The target is a 2Fe-2S ferredoxin from Alphaproteobacteria: MKIFAKDRDGKEIEIEGRDGWTIMEMLREAGLPITAECGGACACATCHVYIDPEWVEKLTPASDMEVDMLDMALAVEPNSRLSCQLTCSEELDGIKVTLAPE

The starting nanobody, numbered sequentially along its chain: QVQLVESGGRLVQTGGSLRLSCAASGDTFSIDYTGWFRQAPGKEREFVAAIFYGRGSIYYADSVAGRFTISRDNAKNTVALQMNSLKPEDTAIYYCAAADRRTRFGYGGYWGQGTQVTVSS

A model of the two together, with the target as the first chain:
Amino acid sequence: MKIFAKDRDGKEIEIEGRDGWTIMEMLREAGLPITAECGGACACATCHVYIDPEWVEKLTPASDMEVDMLDMALAVEPNSRLSCQLTCSEELDGIKVTLAPE
Amino acid sequence: QVQLVESGGRLVQTGGSLRLSCAASGDTFSIDYTGWFRQAPGKEREFVAAIFYGRGSIYYADSVAGRFTISRDNAKNTVALQMNSLKPEDTAIYYCAAADRRTRFGYGGYWGQGTQVTVSS
């Protein structure tokens, strides 16, 4: 499956996702500056991304912990997610994400 | 600035119990959450438990749910982790971490030095 990522400078990159891996893991392997300080445990917000509006309704809703953690992030928007909580699958083929400010 | 100091780590036998404490000092009024993390040799740091100060929400990793309890004493600026039914796989250095609104993106921006927990068979 394909992931379309935009970094904080607006540069776009196409990433080949691995089924069963998180979006955060794919962004890190592609060399994007995503810190993921807690290793994807949803205990930090360093994997914060914006989901393109056309994709927001297709995602599993954020868990209560994800919502609580996002409340601590800067520049939270209705389309904010923690990328460690999004798993690659064929249903998300073509998903578009943008790295949120740190 | 905030400083965190863990205490209470030691050697215990399988099935035993242990209580860790994380003491916060400095400008603690803006701390919004405290979490416990652990790291065994050769492994990535993993989440153990967290308490969020806003809604009072508490979360546990699946591997410790039902055995560990996180609690907060805001009068003392401390957060505790009660660990029961300990197993050898719980052996790790345990870290507390905290974040506040003023250190935006300070995810784990305040970390303690860690306290060693060793569970023998």

All structures and binding effects described here were predicted by computer, and none was measured in a laboratory.

## Variant 1: F52Q

The mutation F52Q, in the binder's CDR2, made computed binding go down. F52 had rested against the target's D68, M69 and M72, whereas the glutamine variant could not be placed reliably. A neutral polar amide was probably a poor substitute for a ring beside these methionines. The starting sequence remained the working design.

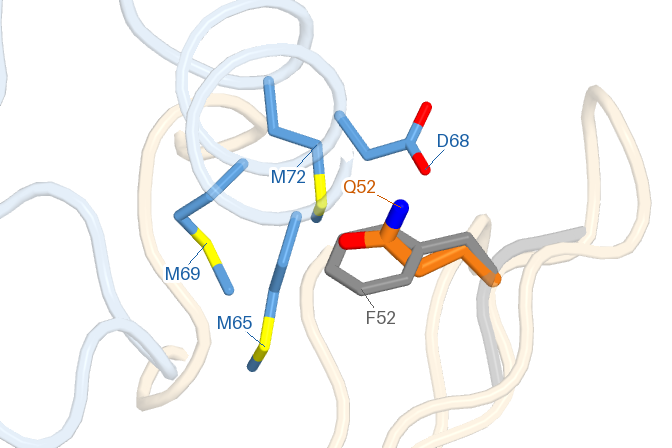
F52Q laid onto the earlier pose, with the old side chain gray, the new one orange and target M65, D68, M69 and M72 blue. The close-ups each come from a single predicted structure, whose polar contacts are dashed; the text goes by what most predictions agree on, which may be fewer bonds.

## Variant 2: Y107N

With Y107N in CDR3, computed binding stayed about level, and the mutation was not kept. The tyrosine had covered target C44, A45 and T46, while asparagine only grazed target E102. The contacts did not explain why that loss cost so little.

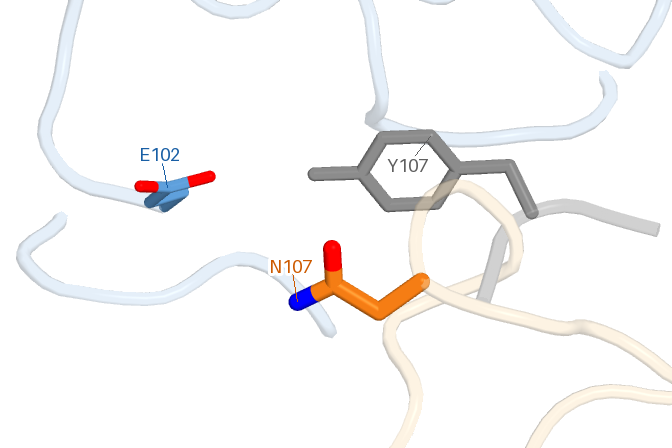
Y107N near target E102, with the old binder laid onto the new pose.

## Variant 3: Y33F

Y33F in CDR1 left the modelled interface about as good as before. Phenylalanine still lay against target M69 and M72 but lacked the hydroxyl that had hydrogen-bonded to the backbone of target A43. That bond therefore seemed dispensable, though the working design retained Y33.

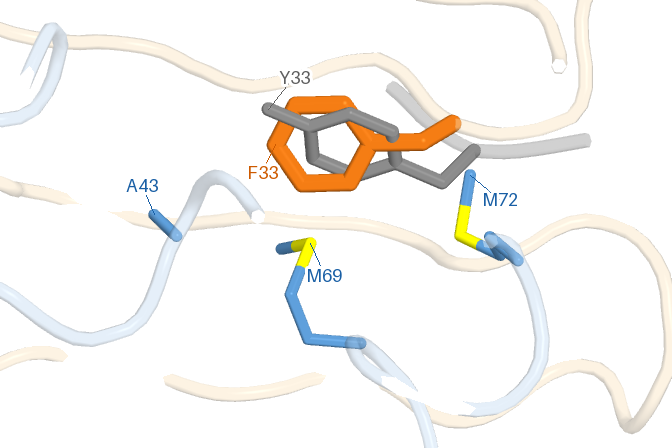
Y33F beside target A43, M69 and M72.

## Variant 4: A99G

The modelled interface deteriorated with A99G in CDR3, which was discarded. Alanine had only brushed target M72, yet with glycine no dependable pose emerged. So faint a contact hardly explained the result; glycine may instead have made the loop too flexible.

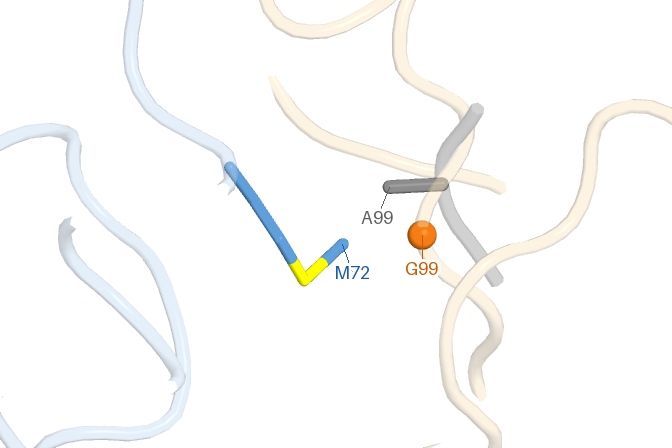
A99G next to target M72.

## Variant 5: A99M and G108Y

When A99M and G108Y were made together in CDR3, computed binding went up. The small original residues had scarcely reached the target. M99 now nestled against target C44, M69 and M72, a sulfur-rich patch suited to a flexible nonpolar chain. Y108 lay against target E37 and A43, hydrogen-bonding to E37 through its own backbone and to the A43 backbone through its side chain.

The pose also shifted: binder F105 met target A73, and binder G106 formed backbone-to-backbone hydrogen bonds with target A45 and M72. Neither mutation could be credited alone, and both entered the working design.

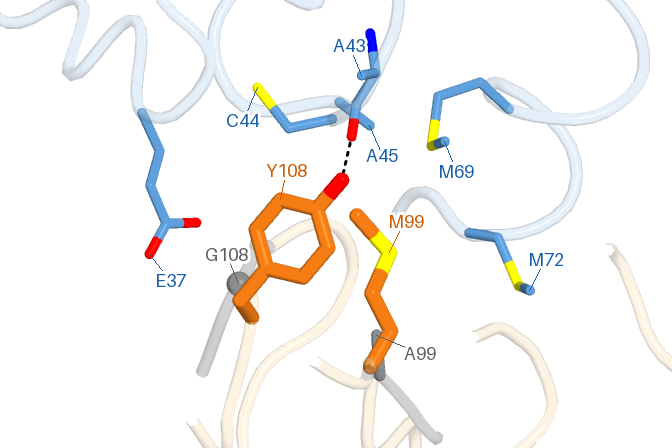
A99M and G108Y among target E37, A43, C44, A45, M69 and M72.

## Variant 6: Y108R

Y108R in CDR3 sent computed binding down, so tyrosine stayed. Arginine might have been expected to pair with target E37, but it made no lasting contact, giving up the tyrosine's packing and hydrogen bonds at E37 and A43. Binder D32, F47 and F105 also lost their respective contacts with target M72, A43 and A73, suggesting that the tyrosine steadied the wider interface.

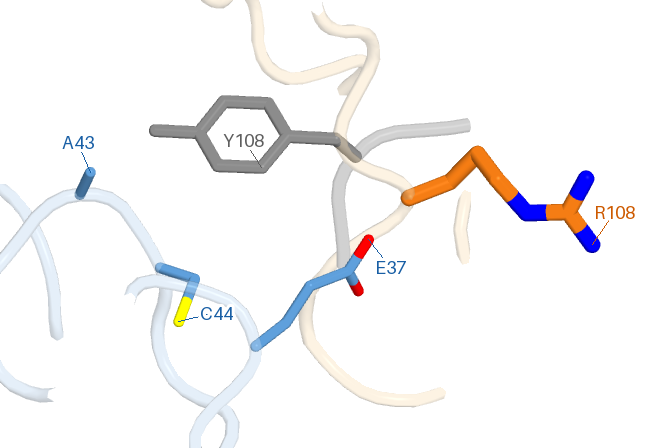
Y108R facing target E37, A43 and C44.

## Variant 7: G54D and Y107F

The pairing of G54D in CDR2 with Y107F in CDR3 improved the modelled interface, and both were carried forward. Position 54 had no persistent target contact before or after. F107 preserved the ring's packing against target T35, E37 and T46 but lost the hydrogen bonds to T35 and E102, while binder Y33 and F52 slipped off target M72.

These contacts did not account for the gain. The hydroxyl's bonds may not have repaid the cost of leaving water, but an indirect effect of D54 was also possible.

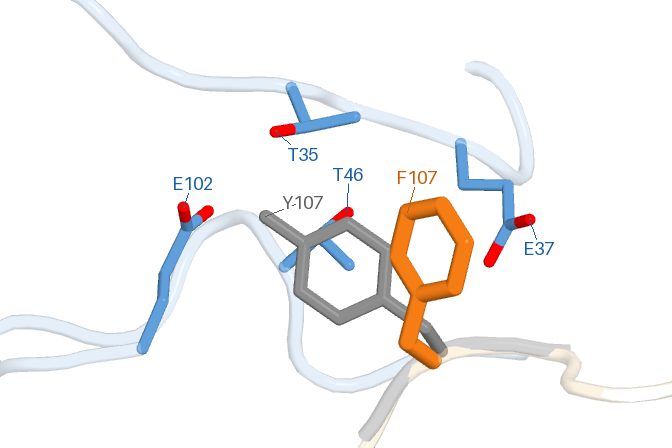
Y107F with target T35, E37, T46 and E102.

## Variant 8: Y59V

Computed binding went up with Y59V in CDR2, and valine joined the working design. Tyrosine had leaned on target D64, M65 and D68, hydrogen-bonding to D68 and the D64 backbone. Valine instead touched the nonpolar target residues A41 and M65.

Binder F47 took over target C38 from binder F37 and left M65. Binder R55 and R101 gained packing on target D68 and M72, respectively, and binder Y33 lost its bond to A43. A smaller side chain plausibly let the surfaces settle together more favorably.

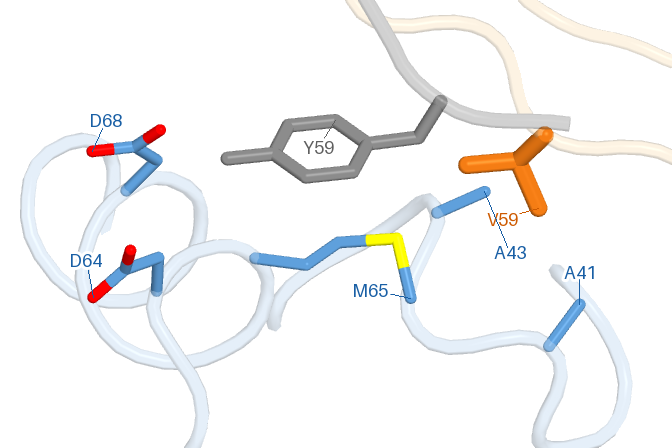
Y59V amid target A41, A43, D64, M65 and D68.

## Variant 9: D32P

D32P in CDR1 made little difference to computed binding and was not adopted. Proline touched target M72 as aspartate had, while binder F52 traded target D68 for M65 and M69. The negative charge at position 32 appeared unnecessary.

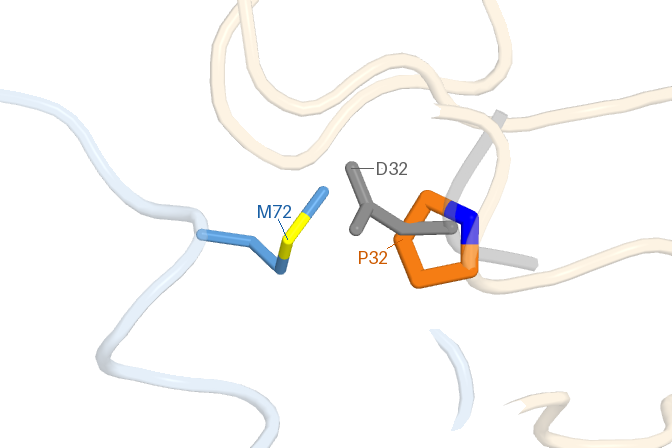
D32P beside target M72.

## Variant 10: Y108L

The modelled interface deteriorated sharply with Y108L in CDR3, and Y108 was retained. Leucine kept the backbone hydrogen bond and packing with target E37 and reached C44, but lost both the packing and the bond at A43. Binder F47, V59 and R101 also lost contacts, although Y33 and F52 gained some. Hydrophobic bulk apparently could not replace a flat ring tipped with a hydroxyl.

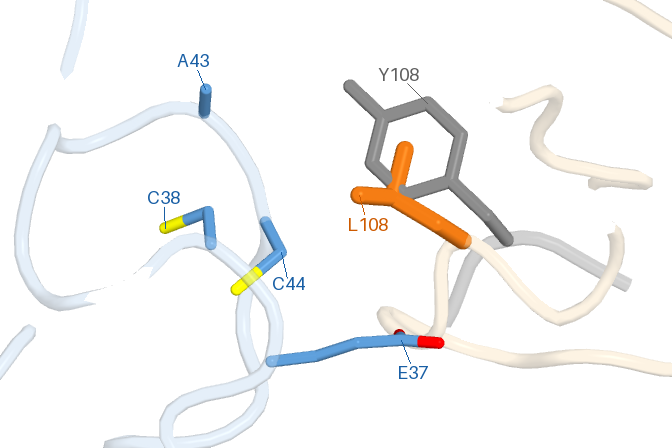
Y108L near target E37, C38, A43 and C44.

## Variant 11: F52R

After F52R in CDR2, computed binding was essentially unchanged, and F52 remained. By now the ring touched only target D68. Arginine formed salt bridges with target D68 and D71 and a hydrogen bond to the D68 backbone, while binder R55 gained a salt bridge to D71 and binder S57 a hydrogen bond to D68. Positive charge suited this acidic patch, but competition from water may have cancelled the benefit.

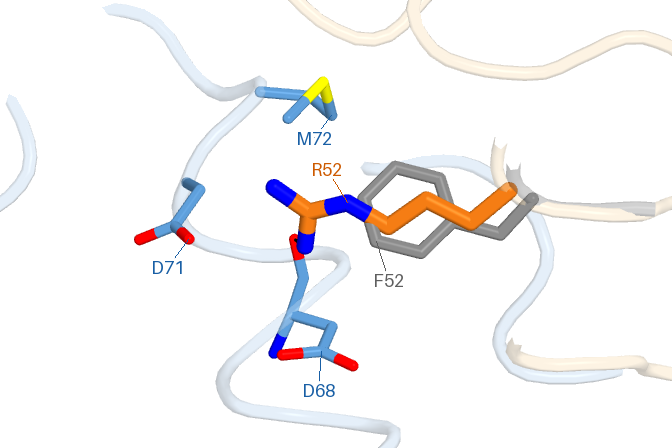
F52R alongside target D68, D71 and M72.

## Variant 12: V59I

V59I in CDR2 improved the modelled interface and became part of the working design. Isoleucine held valine's contacts with target A41 and M65, and its extra carbon extended the packing to A43. It may have fitted this nonpolar patch more snugly while staying well short of an aromatic ring's bulk.

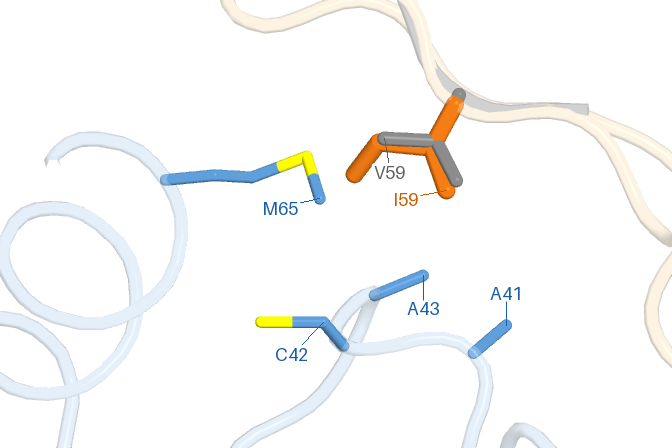
V59I against target A41, C42, A43 and M65.

## Variant 13: I59W

Computed binding went down steeply with I59W in CDR2, so isoleucine stayed. Tryptophan left target A41 and A43 and lay against D64, M65 and D68, hydrogen-bonding to D68 much as tyrosine had. Binder F47 moved back from target C38 to M65, and binder F107 lost target E37. A large ring here seemed to force the earlier, less favorable arrangement.

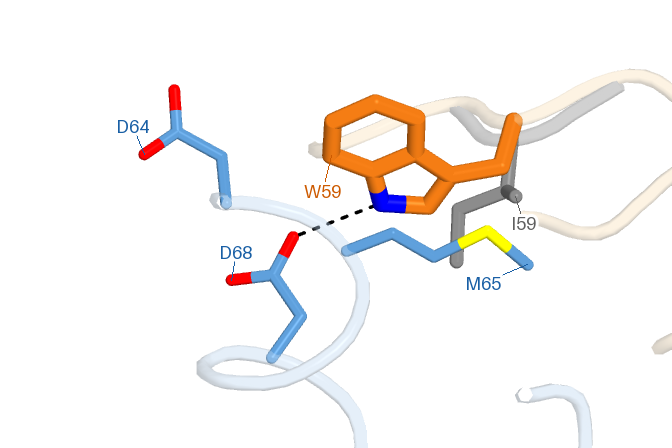
I59W by target D64, M65 and D68, with the old binder laid onto the new pose.

## Variant 14: D32K and G106S

Combining D32K in CDR1 with G106S in CDR3 made the modelled interface deteriorate severely, and neither was kept. D32 had touched target M72, and the G106 backbone had bonded to those of target A45 and M72; the variant had no trustworthy pose. Such a close backbone approach may have left no room for a serine side chain, but the lysine could not be ruled out as a cause.

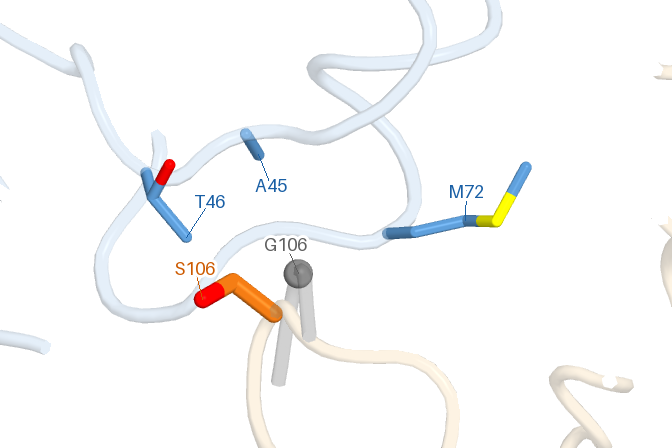
G106S near target A45, T46 and M72.

## Variant 15: F107H

With F107H in CDR3, computed binding went down, and phenylalanine stayed. Its ring had spanned target T35, E37, T46 and E102, whereas histidine merely skimmed E37 and T46, and binder F105 lost target A73. The smaller, more polar ring probably covered these residues' carbon atoms less well. Asparagine had been tolerated here, but before the pose shifted, when this position faced a partly different surface.

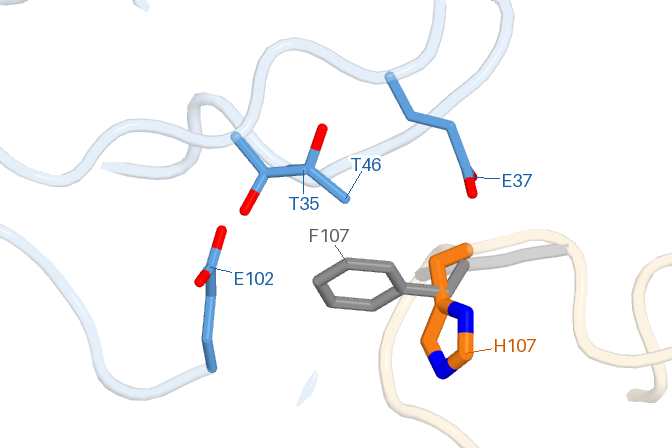
F107H among target T35, E37, T46 and E102.

## Variant 16: Y108R

Y108R in CDR3, now made in the updated working design, drove computed binding far down and was dropped. The tyrosine had packed and hydrogen-bonded at target E37 and A43, while the arginine variant could not be positioned with any certainty. Opposite charge again seemed no substitute for the tyrosine's fit.

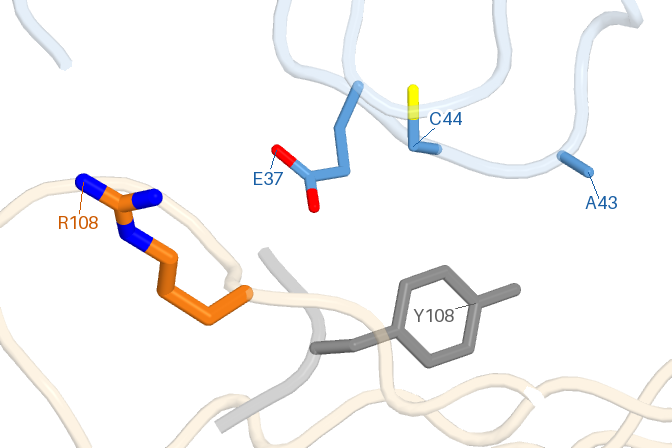
Y108R with target E37, A43 and C44.

## Variant 17: R104H

R104H in CDR3 caused the modelled interface to deteriorate, and R104 was retained. Arginine had formed a salt bridge with target E102; histidine, shorter and mostly uncharged, made only glancing contact with target M72. Binder F105 also lost target A73, and binder F107 lost T35 and E37, so the bridge may have held this stretch of loop in place.

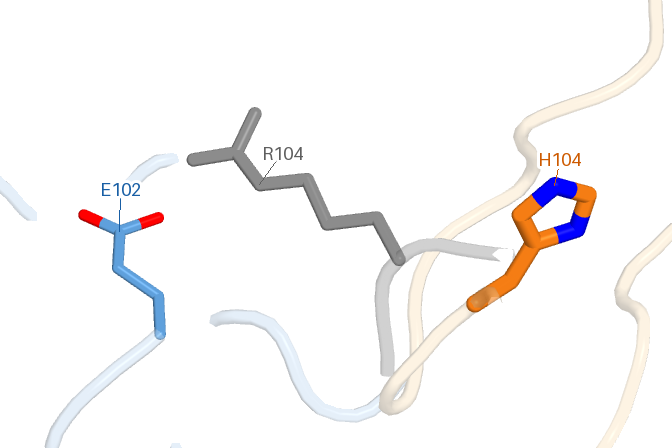
R104H near target E102.

## Variant 18: I59Y and F107E

Computed binding went down heavily when I59Y in CDR2 accompanied F107E in CDR3, and both were rejected. Y59 returned to target D64, M65 and D68, forming hydrogen bonds there but abandoning A41 and A43. E107 retained packing only with target T46 and put a negative charge near target E102. Both the bulky ring and the charge repulsion were plausible causes, though their shares could not be separated.

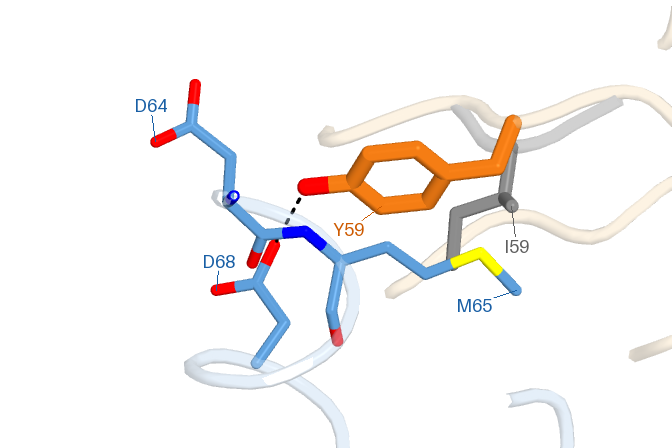
I59Y beside target D64, M65 and D68, with the old binder laid onto the new pose.

## Variant 19: D32M and I59A

D32M in CDR1 together with I59A in CDR2 left computed binding roughly where it was, and the working design stood. M32 maintained the contact with target M72, while A59 kept target A41 but lost A43 and M65. Unless methionine compensated for that loss, avoiding a large ring at position 59 mattered more than filling the patch.

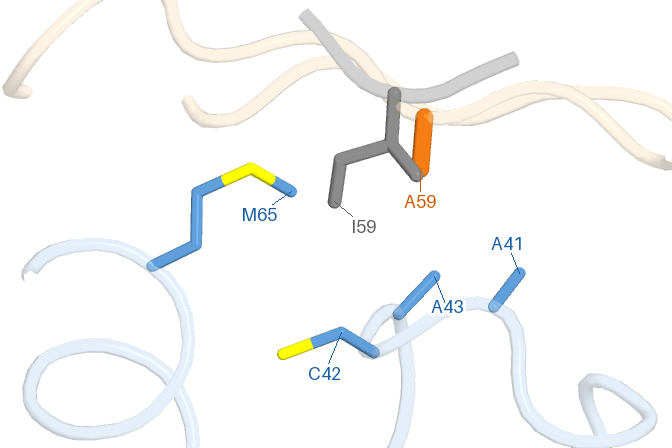
I59A facing target A41, C42, A43 and M65.

## The final design

The best design overall carried G54D, Y59I, A99M, Y107F and G108Y. Its modelled interface was predicted with confidence and had improved greatly over the start.

Its sequence: QVQLVESGGRLVQTGGSLRLSCAASGDTFSIDYTGWFRQAPGKEREFVAAIFYDRGSIIYADSVAGRFTISRDNAKNTVALQMNSLKPEDTAIYYCAAMDRRTRFGFYGYWGQGTQVTVSS

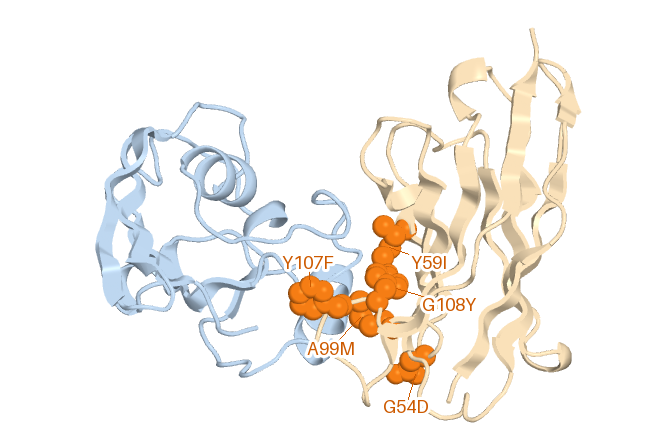
The whole final complex, with the target pale blue, the binder pale orange and side chains that differ from the start as orange spheres.

For this target, the predictions favored an interface carried largely by the binder's CDR3. Its best-supported features were tyrosine at 108 against target E37 and A43, a nonpolar ring at 107 over target T35, E37 and T46, and arginine at 104 paired with target E102. Methionine at 99, against target C44, M69 and M72, and glycine at 106, bonding backbone to backbone, also belonged to the favored arrangement, although neither was tested in isolation.

Outside CDR3, the predictions favored an aliphatic residue such as isoleucine at binder position 59, facing target A41, A43 and M65. Position 52 accepted phenylalanine or arginine beside target D68, and position 32 tolerated quite different side chains.

In the binder, the predictions disfavored large aromatics at 59, arginine or leucine at 108, histidine at 104 or 107, glutamine at 52 and glycine at 99. Glutamate at 107, serine at 106 and lysine at 32 were suspect, each only as part of a pair. Overall, they favored well-fitted packing and backbone hydrogen bonds over simply adding polar contacts.